# Design review: a minibinder against a Nitrososphaeria metallopeptidase domain

The starting design was a 78-residue minibinder that rested a helix and a C-terminal strand against its target, a metallopeptidase domain-containing protein from a Nitrososphaeria archaeon.

Starting design: SGLTPAERQEKAYMVTPRMLGKRIEVANEYPHDPKKKRAGLDEIEKEALKEIKKYISEEEAKAIARRIANADILPYRV

Target: MIEEFRRRLSEAKTFGEIFELVKKAVKKTIGLHRAGLELVLMDLPNNIGAAHEVGSKIIIMNETLLEAFLQVARNKVEVNSYVFVILLHEYLHSLGYIDEEEVRYIVKRIVADVIGEDHVTYHLATNSLFDLYPELQMIGPGGIGRDTKIVRDFDRESTHYIG

This is the structural model for those sequences.
Amino acid sequence: MIEEFRRRLSEAKTFGEIFELVKKAVKKTIGLHRAGLELVLMDLPNNIGAAHEVGSKIIIMNETLLEAFLQVARNKVEVNSYVFVILLHEYLHSLGYIDEEEVRYIVKRIVADVIGEDHVTYHLATNSLFDLYPELQMIGPGGIGRDTKIVRDFDRESTHYIG
Amino acid sequence: SGLTPAERQEKAYMVTPRMLGKRIEVANEYPHDPKKKRAGLDEIEKEALKEIKKYISEEEAKAIARRIANADILPYRV
């Protein structure tokens, strides 16, 4: 299980591929699943990584912070791990987990189970982002004035049925 | 204006995430001031209505703008 998740995480090239891993991780650990989510990218304050509207299909990811992280990340695995942790957190909110402390604990447990504690994904799930990557404080916000983007291939289950 | 009904719904839909982003900014600026937060949300409702009614009926636009202003949004703080 861990080796397959690590391999697929390292090979993922799209938000949708990472999100499929997020959904698989949640299904295998706590038995919950949903479909029909959308990812929206927009510029937000640097202390906000993402957000979710309760009762909606919308996950918002901060494109400014993502681009700043791309500049300091050492490899693709770190970038994919950053996206995985954020999407896992927001996916849990979409499943009805409202309390921030509870969600952070569940994220930590899921990542330990499916990826392991000796991996950058676990460090991202259990530490402050700016503690792990202090160089983010030296990089100004990018993408100022960008249009909001919908990632339309994000949740592939909502676009394909096989009877 | 030459937009199909589906194109109008898409344009109206795209206002929602932009306005939710502005809500996140208001909540981030006034985490402990409910009066200023409420005032900011009321301004977002007015802006959302103005933008959405360009594409769909005013009745639909009012309902959507009201939902935007009263949605529960859970920010992920890094």

The binder's tail, from Asp72 to Val78, formed backbone hydrogen bonds along the target segment from Asn47 to Val54. Its first helix laid Tyr13, Met14, Pro17 and Ile24 across a largely nonpolar surface that included target Val40, Leu44 and Ile150. Salt bridges joined binder Glu10 to target Arg152 and binder Arg67 to target Glu53.

All structures and binding effects described here were predicted by computation, and none is an experimental result. Each candidate was made from the incumbent, the best design at that point, and compared with it.

## 1. Arg77Tyr

Arg77Tyr left predicted affinity essentially unchanged. In the binder's strand, arginine had touched target Ile48 and formed a backbone hydrogen bond to target Arg104. Tyrosine preserved both interactions and also reached target Asn47, which suggested that the backbone mattered more here than the side chain. The starting design remained the incumbent.

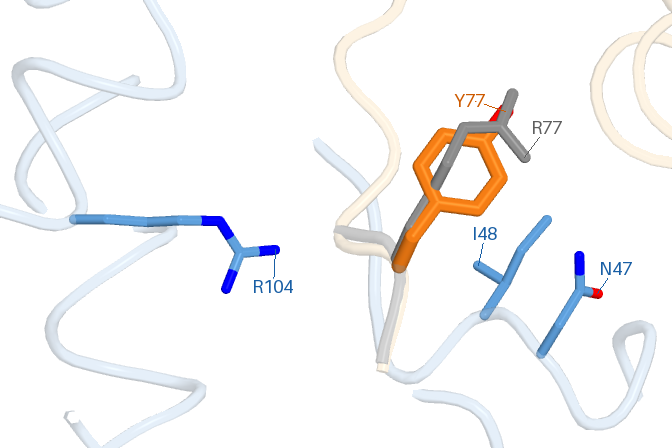
Arg77Tyr, with the old side chain in gray, the new one in orange, and target Asn47, Ile48 and Arg104 in blue. Here and below, any dashes link polar atoms that lie close in one sampled model; the text follows the consensus of the predictions, so the two can differ.

## 2. Glu10Trp

Glu10Trp was predicted to impair binding severely. The glutamate, in the first helix, had paired with target Arg152, and with tryptophan the binder could not be placed reliably on the target. Either the lost charge or the added bulk may have been responsible. Glu10 was retained.

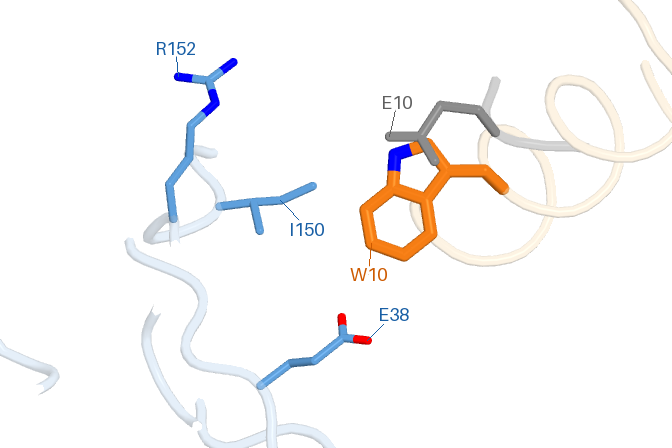
Glu10Trp beside target Glu38, Ile150 and Arg152.

## 3. Gly21Trp

With Gly21Trp, predicted affinity fell sharply. This glycine in the first helix had only grazed target Met42 and Leu44, and the candidate yielded no trustworthy bound structure. Sparse contact need not mean spare room: the helix probably passed too close to the target to admit an indole ring. The mutation was dropped.

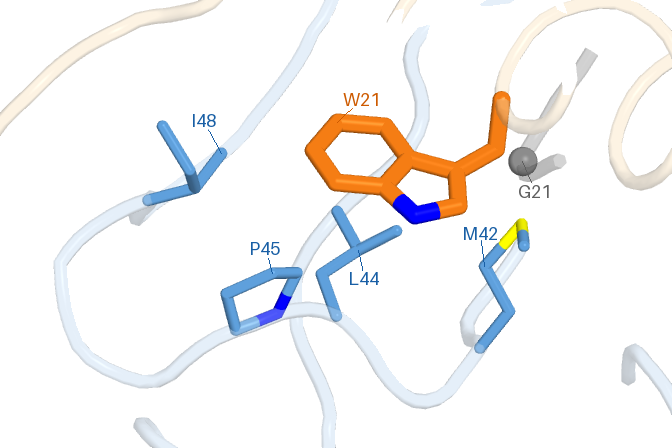
Gly21Trp with target Met42, Leu44, Pro45 and Ile48.

## 4. Asp72Asn

Asp72Asn was predicted to boost binding greatly. In the loop leading into the binder's strand, both residues lay against target Val54 and shared a backbone hydrogen bond with it, so the contacts did not explain the gain. Asparagine has nearly the shape of aspartate but no charge, and it may have relieved repulsion from nearby target Glu53. This candidate became the incumbent.

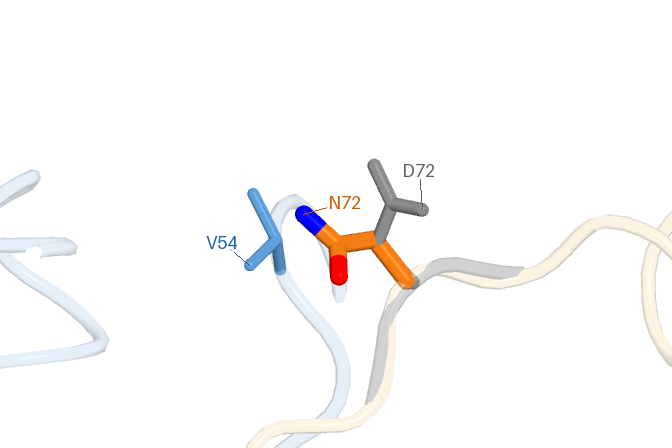
Asp72Asn next to target Val54.

## 5. Pro75Trp

Pro75Trp underperformed the new incumbent in silico by a wide margin. Proline, in the binder's strand, had rested on target Ile48, whereas tryptophan met target Ala51. Contacts along the first helix shifted too: binder Leu20 moved from target Glu53 to Ile60, binder Ile24 moved from target Ala51 to Pro45, and binder Asn28 lost target Pro45. Binder Ile73 gained contact with target Glu53. The large ring seemed to disturb how helix and strand sat together, and proline was kept.

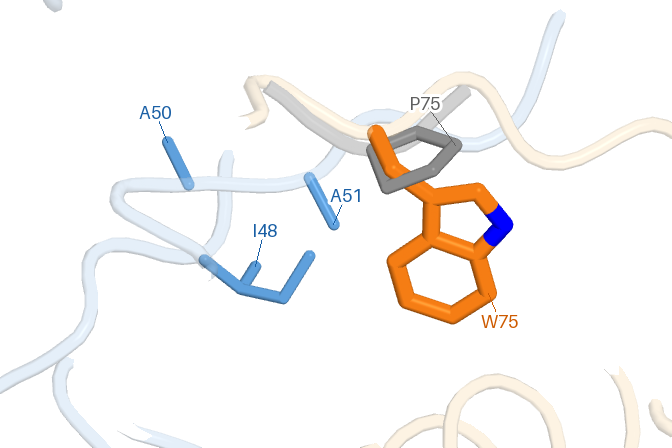
Pro75Trp near target Ile48, Ala50 and Ala51.

## 6. Glu25Leu

The modelled interaction got weaker with Glu25Leu. At this position in the first helix, both side chains touched target Pro45, leaving no clear explanation in the contacts. Leucine may have exposed nonpolar surface to solvent without reaching any new partner. The incumbent stood.

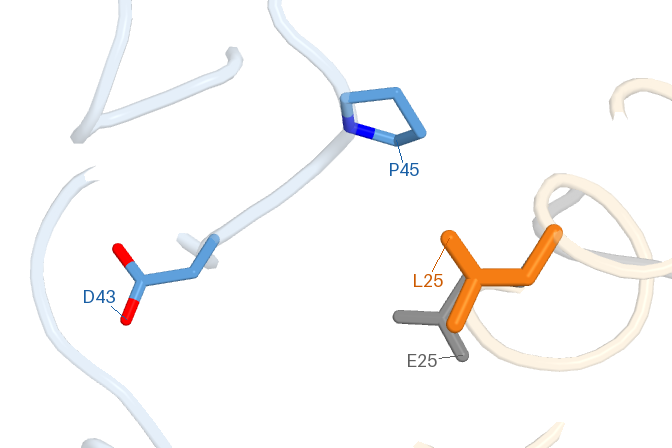
Glu25Leu alongside target Asp43 and Pro45.

## 7. Pro75Leu

Pro75Leu was predicted to diminish binding. Leucine maintained the contact with target Ile48, but binder Leu20 again traded target Glu53 for Ile60. Since both larger replacements fared worse, proline's compact ring or its restraint of the backbone probably helped seat the strand. The mutation was not carried forward.

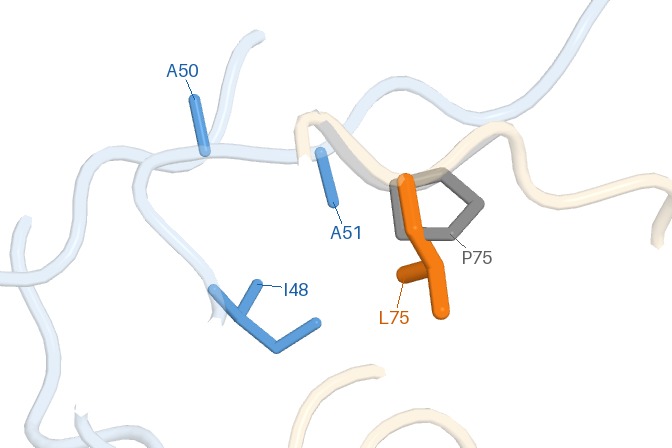
Pro75Leu with target Ile48, Ala50 and Ala51.

## 8. Leu74Ile

Leu74Ile performed on a par with the incumbent in silico. Both strand residues formed a backbone hydrogen bond with target His52 and nestled against target Val54, His93 and Ile98. Isoleucine also touched target Glu100, to no evident benefit. The site appeared to accept either branching pattern, and leucine stayed.

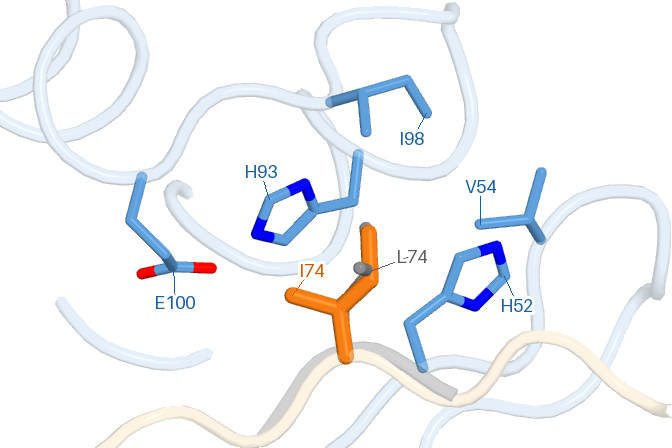
Leu74Ile among target His52, Val54, His93, Ile98 and Glu100.

## 9. Val78Ser

Val78Ser made predicted affinity fall steeply. The binder's terminal valine had fitted against target Asn47, Leu65, Leu129 and Phe130. Serine kept the backbone bond to target Asn47 and added a hydrogen bond to the backbone of target Gly49, but lost contact with both leucines. The new polar interaction apparently could not make up for leaving a hydrophobic pocket underfilled. Valine was retained.

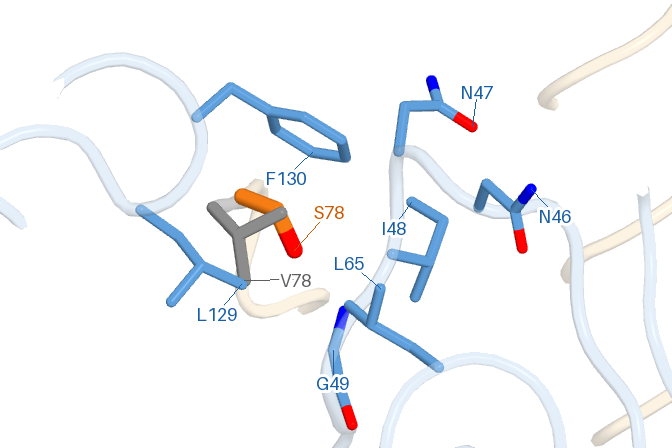
Val78Ser amid target Asn47, Gly49, Leu65, Leu129 and Phe130.

## 10. Gly21Leu

Gly21Leu was predicted to impair binding heavily. Where glycine had lightly brushed target Met42 and Leu44, leucine, like tryptophan before it, left the binder without a dependable placement. This supported the inference that the helix had little clearance here, even for a medium-sized side chain. The incumbent kept its glycine.

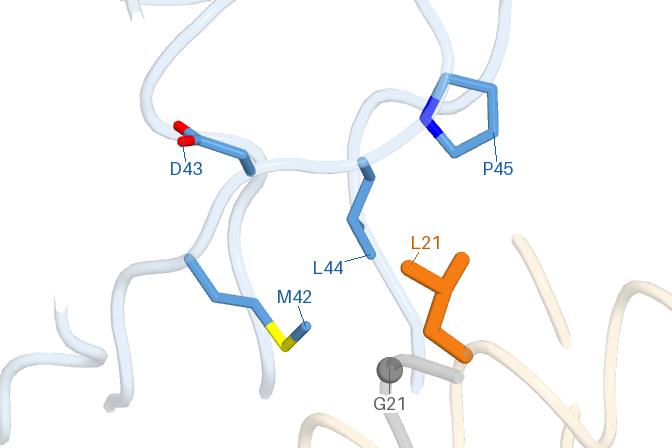
Gly21Leu beside target Met42, Asp43, Leu44 and Pro45.

## 11. Glu25Trp

The modelled interaction got stronger with Glu25Trp. Glutamate had touched only target Pro45, while tryptophan spread over target Asp43, Leu44 and Pro45 and hydrogen-bonded to the backbone of that aspartate. Binder Val78 also gained a backbone hydrogen bond to target Ser128. Given the result with leucine, hydrophobicity alone was an unlikely cause; the indole's broad face and NH donor more plausibly suited this target loop. The candidate, carrying Asn72 and Trp25, became the incumbent.

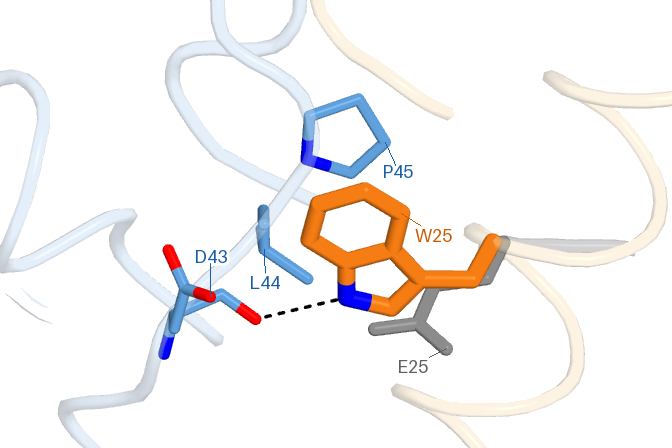
Glu25Trp alongside target Asp43, Leu44 and Pro45.

## 12. Pro17Leu

Pro17Leu outperformed that incumbent in silico. In the first helix, proline had reached only target Val40, and leucine extended the contact to target Ile58, Thr148 and Ile150. Elsewhere, binder Asn28 gained target Ile48 and binder Ile73 gained target Glu53, while binder Tyr13, Leu20 and Ile24 lost target Lys57, Glu53 and Ile48, respectively. Leucine probably filled the nonpolar patch more completely, and removing a proline may also have steadied the helix. Leu17 joined Asn72 and Trp25 in the new incumbent.

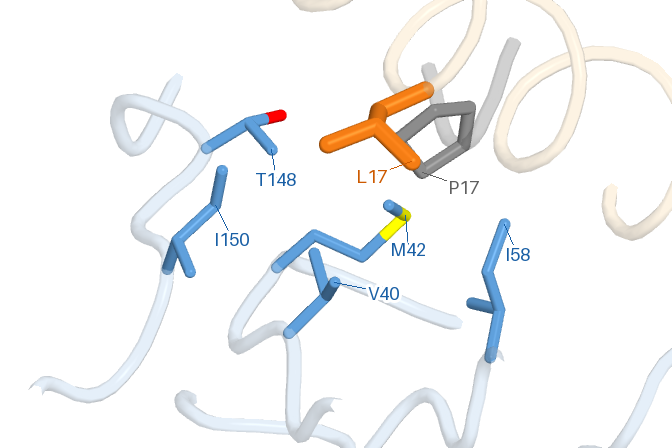
Pro17Leu with target Val40, Met42, Ile58, Thr148 and Ile150.

## 13. Leu74Ile

Leu74Ile, now on the updated incumbent, made no appreciable difference to predicted binding. As before, it preserved the backbone bond to target His52 and the contacts with target Val54, His93 and Ile98, and added target Glu100. The helix mutations had apparently not altered this site's tolerance. Leucine remained.

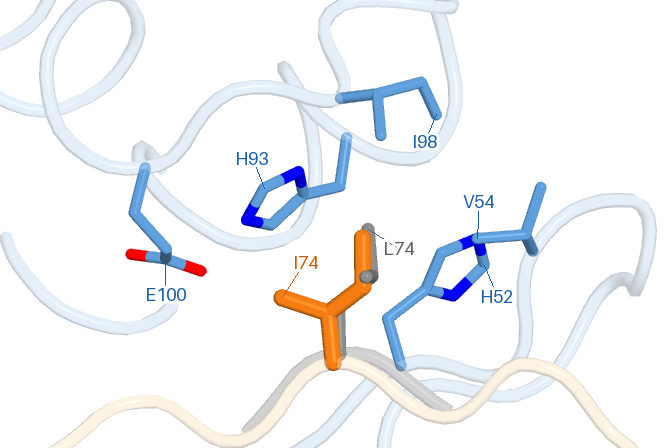
Leu74Ile near target His52, Val54, His93, Ile98 and Glu100.

## 14. Val78Phe

With Val78Phe, predicted affinity held roughly steady. The ring kept valine's contacts with target Leu65, Leu129 and Phe130, and touched target Gly49 and Ile86 in place of Asn47. The backbone bond to target Asn47 survived, but those to target Ser128 and Leu129 disappeared. Broader packing may have offset the lost hydrogen bonds. The incumbent was unchanged.

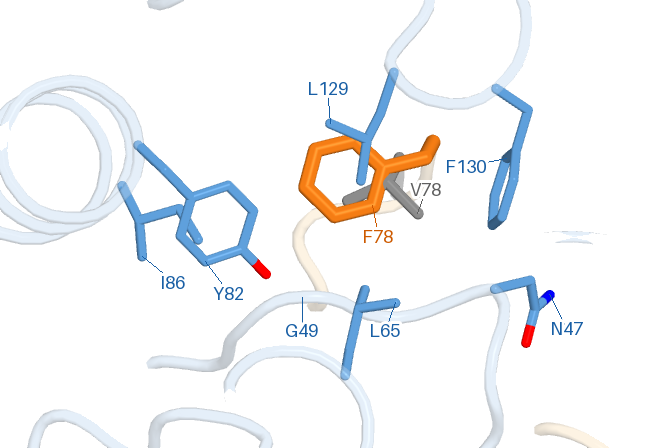
Val78Phe among target Asn47, Gly49, Leu65, Ile86, Leu129 and Phe130.

## 15. Val78Met

Val78Met left the modelled interaction about as strong as before. Methionine retained the backbone bonds to target Asn47, Ser128 and Leu129. It stayed against target Leu65 and Leu129 while exchanging packing with target Asn47 and Phe130 for Gly49 and Ile86. The pocket seemed to require nonpolar character more than a particular shape, and valine was kept.

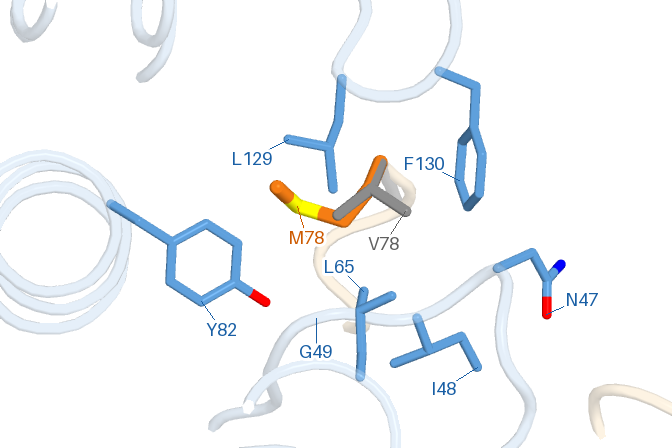
Val78Met amid target Asn47, Gly49, Leu65, Leu129 and Phe130.

## The resulting design

The best design combined Pro17Leu, Glu25Trp and Asp72Asn. It far outperformed the starting design in silico, and its interface was predicted with confidence.

Final sequence: SGLTPAERQEKAYMVTLRMLGKRIWVANEYPHDPKKKRAGLDEIEKEALKEIKKYISEEEAKAIARRIANANILPYRV

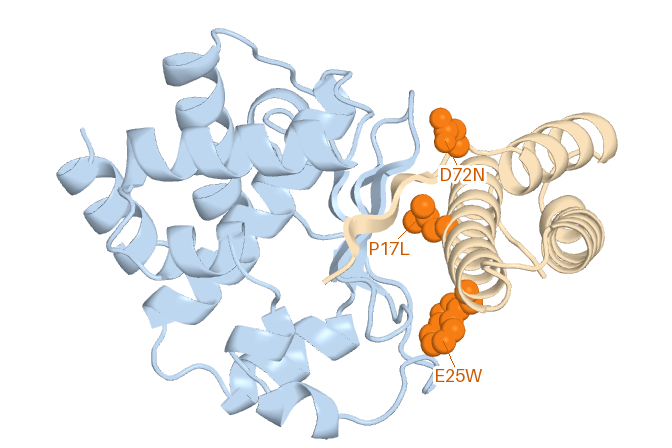
The final complex, with the target in pale blue, the binder in pale orange and the mutated side chains Leu17, Trp25 and Asn72 as orange spheres.

## What this target wants from a binder

The predictions favored a binder tail whose backbone, at positions 72, 74, 76 and 78, paired with the target from Asn47 to Val54. Along that tail they preferred neutral asparagine to aspartate at 72, leucine or isoleucine at 74, proline at 75, and a hydrophobic residue at 78, where valine, phenylalanine and methionine served about equally. Position 77 accepted arginine or tyrosine. Binder Tyr76, against target Ile86 and His89, and binder Arg67, paired with target Glu53, were part of the interface but were never varied.

On the binder's first helix, the predictions favored leucine at 17 for the patch around target Val40 and Ile150, and tryptophan at 25 to cover target Asp43 to Pro45 and bond to that loop's backbone. Binder Tyr13, Met14, Ile24 and Asn28 completed this face, with no alternatives tested. Glutamate was much preferred to tryptophan at binder position 10, although its salt bridge was not among the final contacts.

In the binder, the predictions argued against bulk at Gly21, larger residues at Pro75, leucine at 25 and a small polar side chain at 78.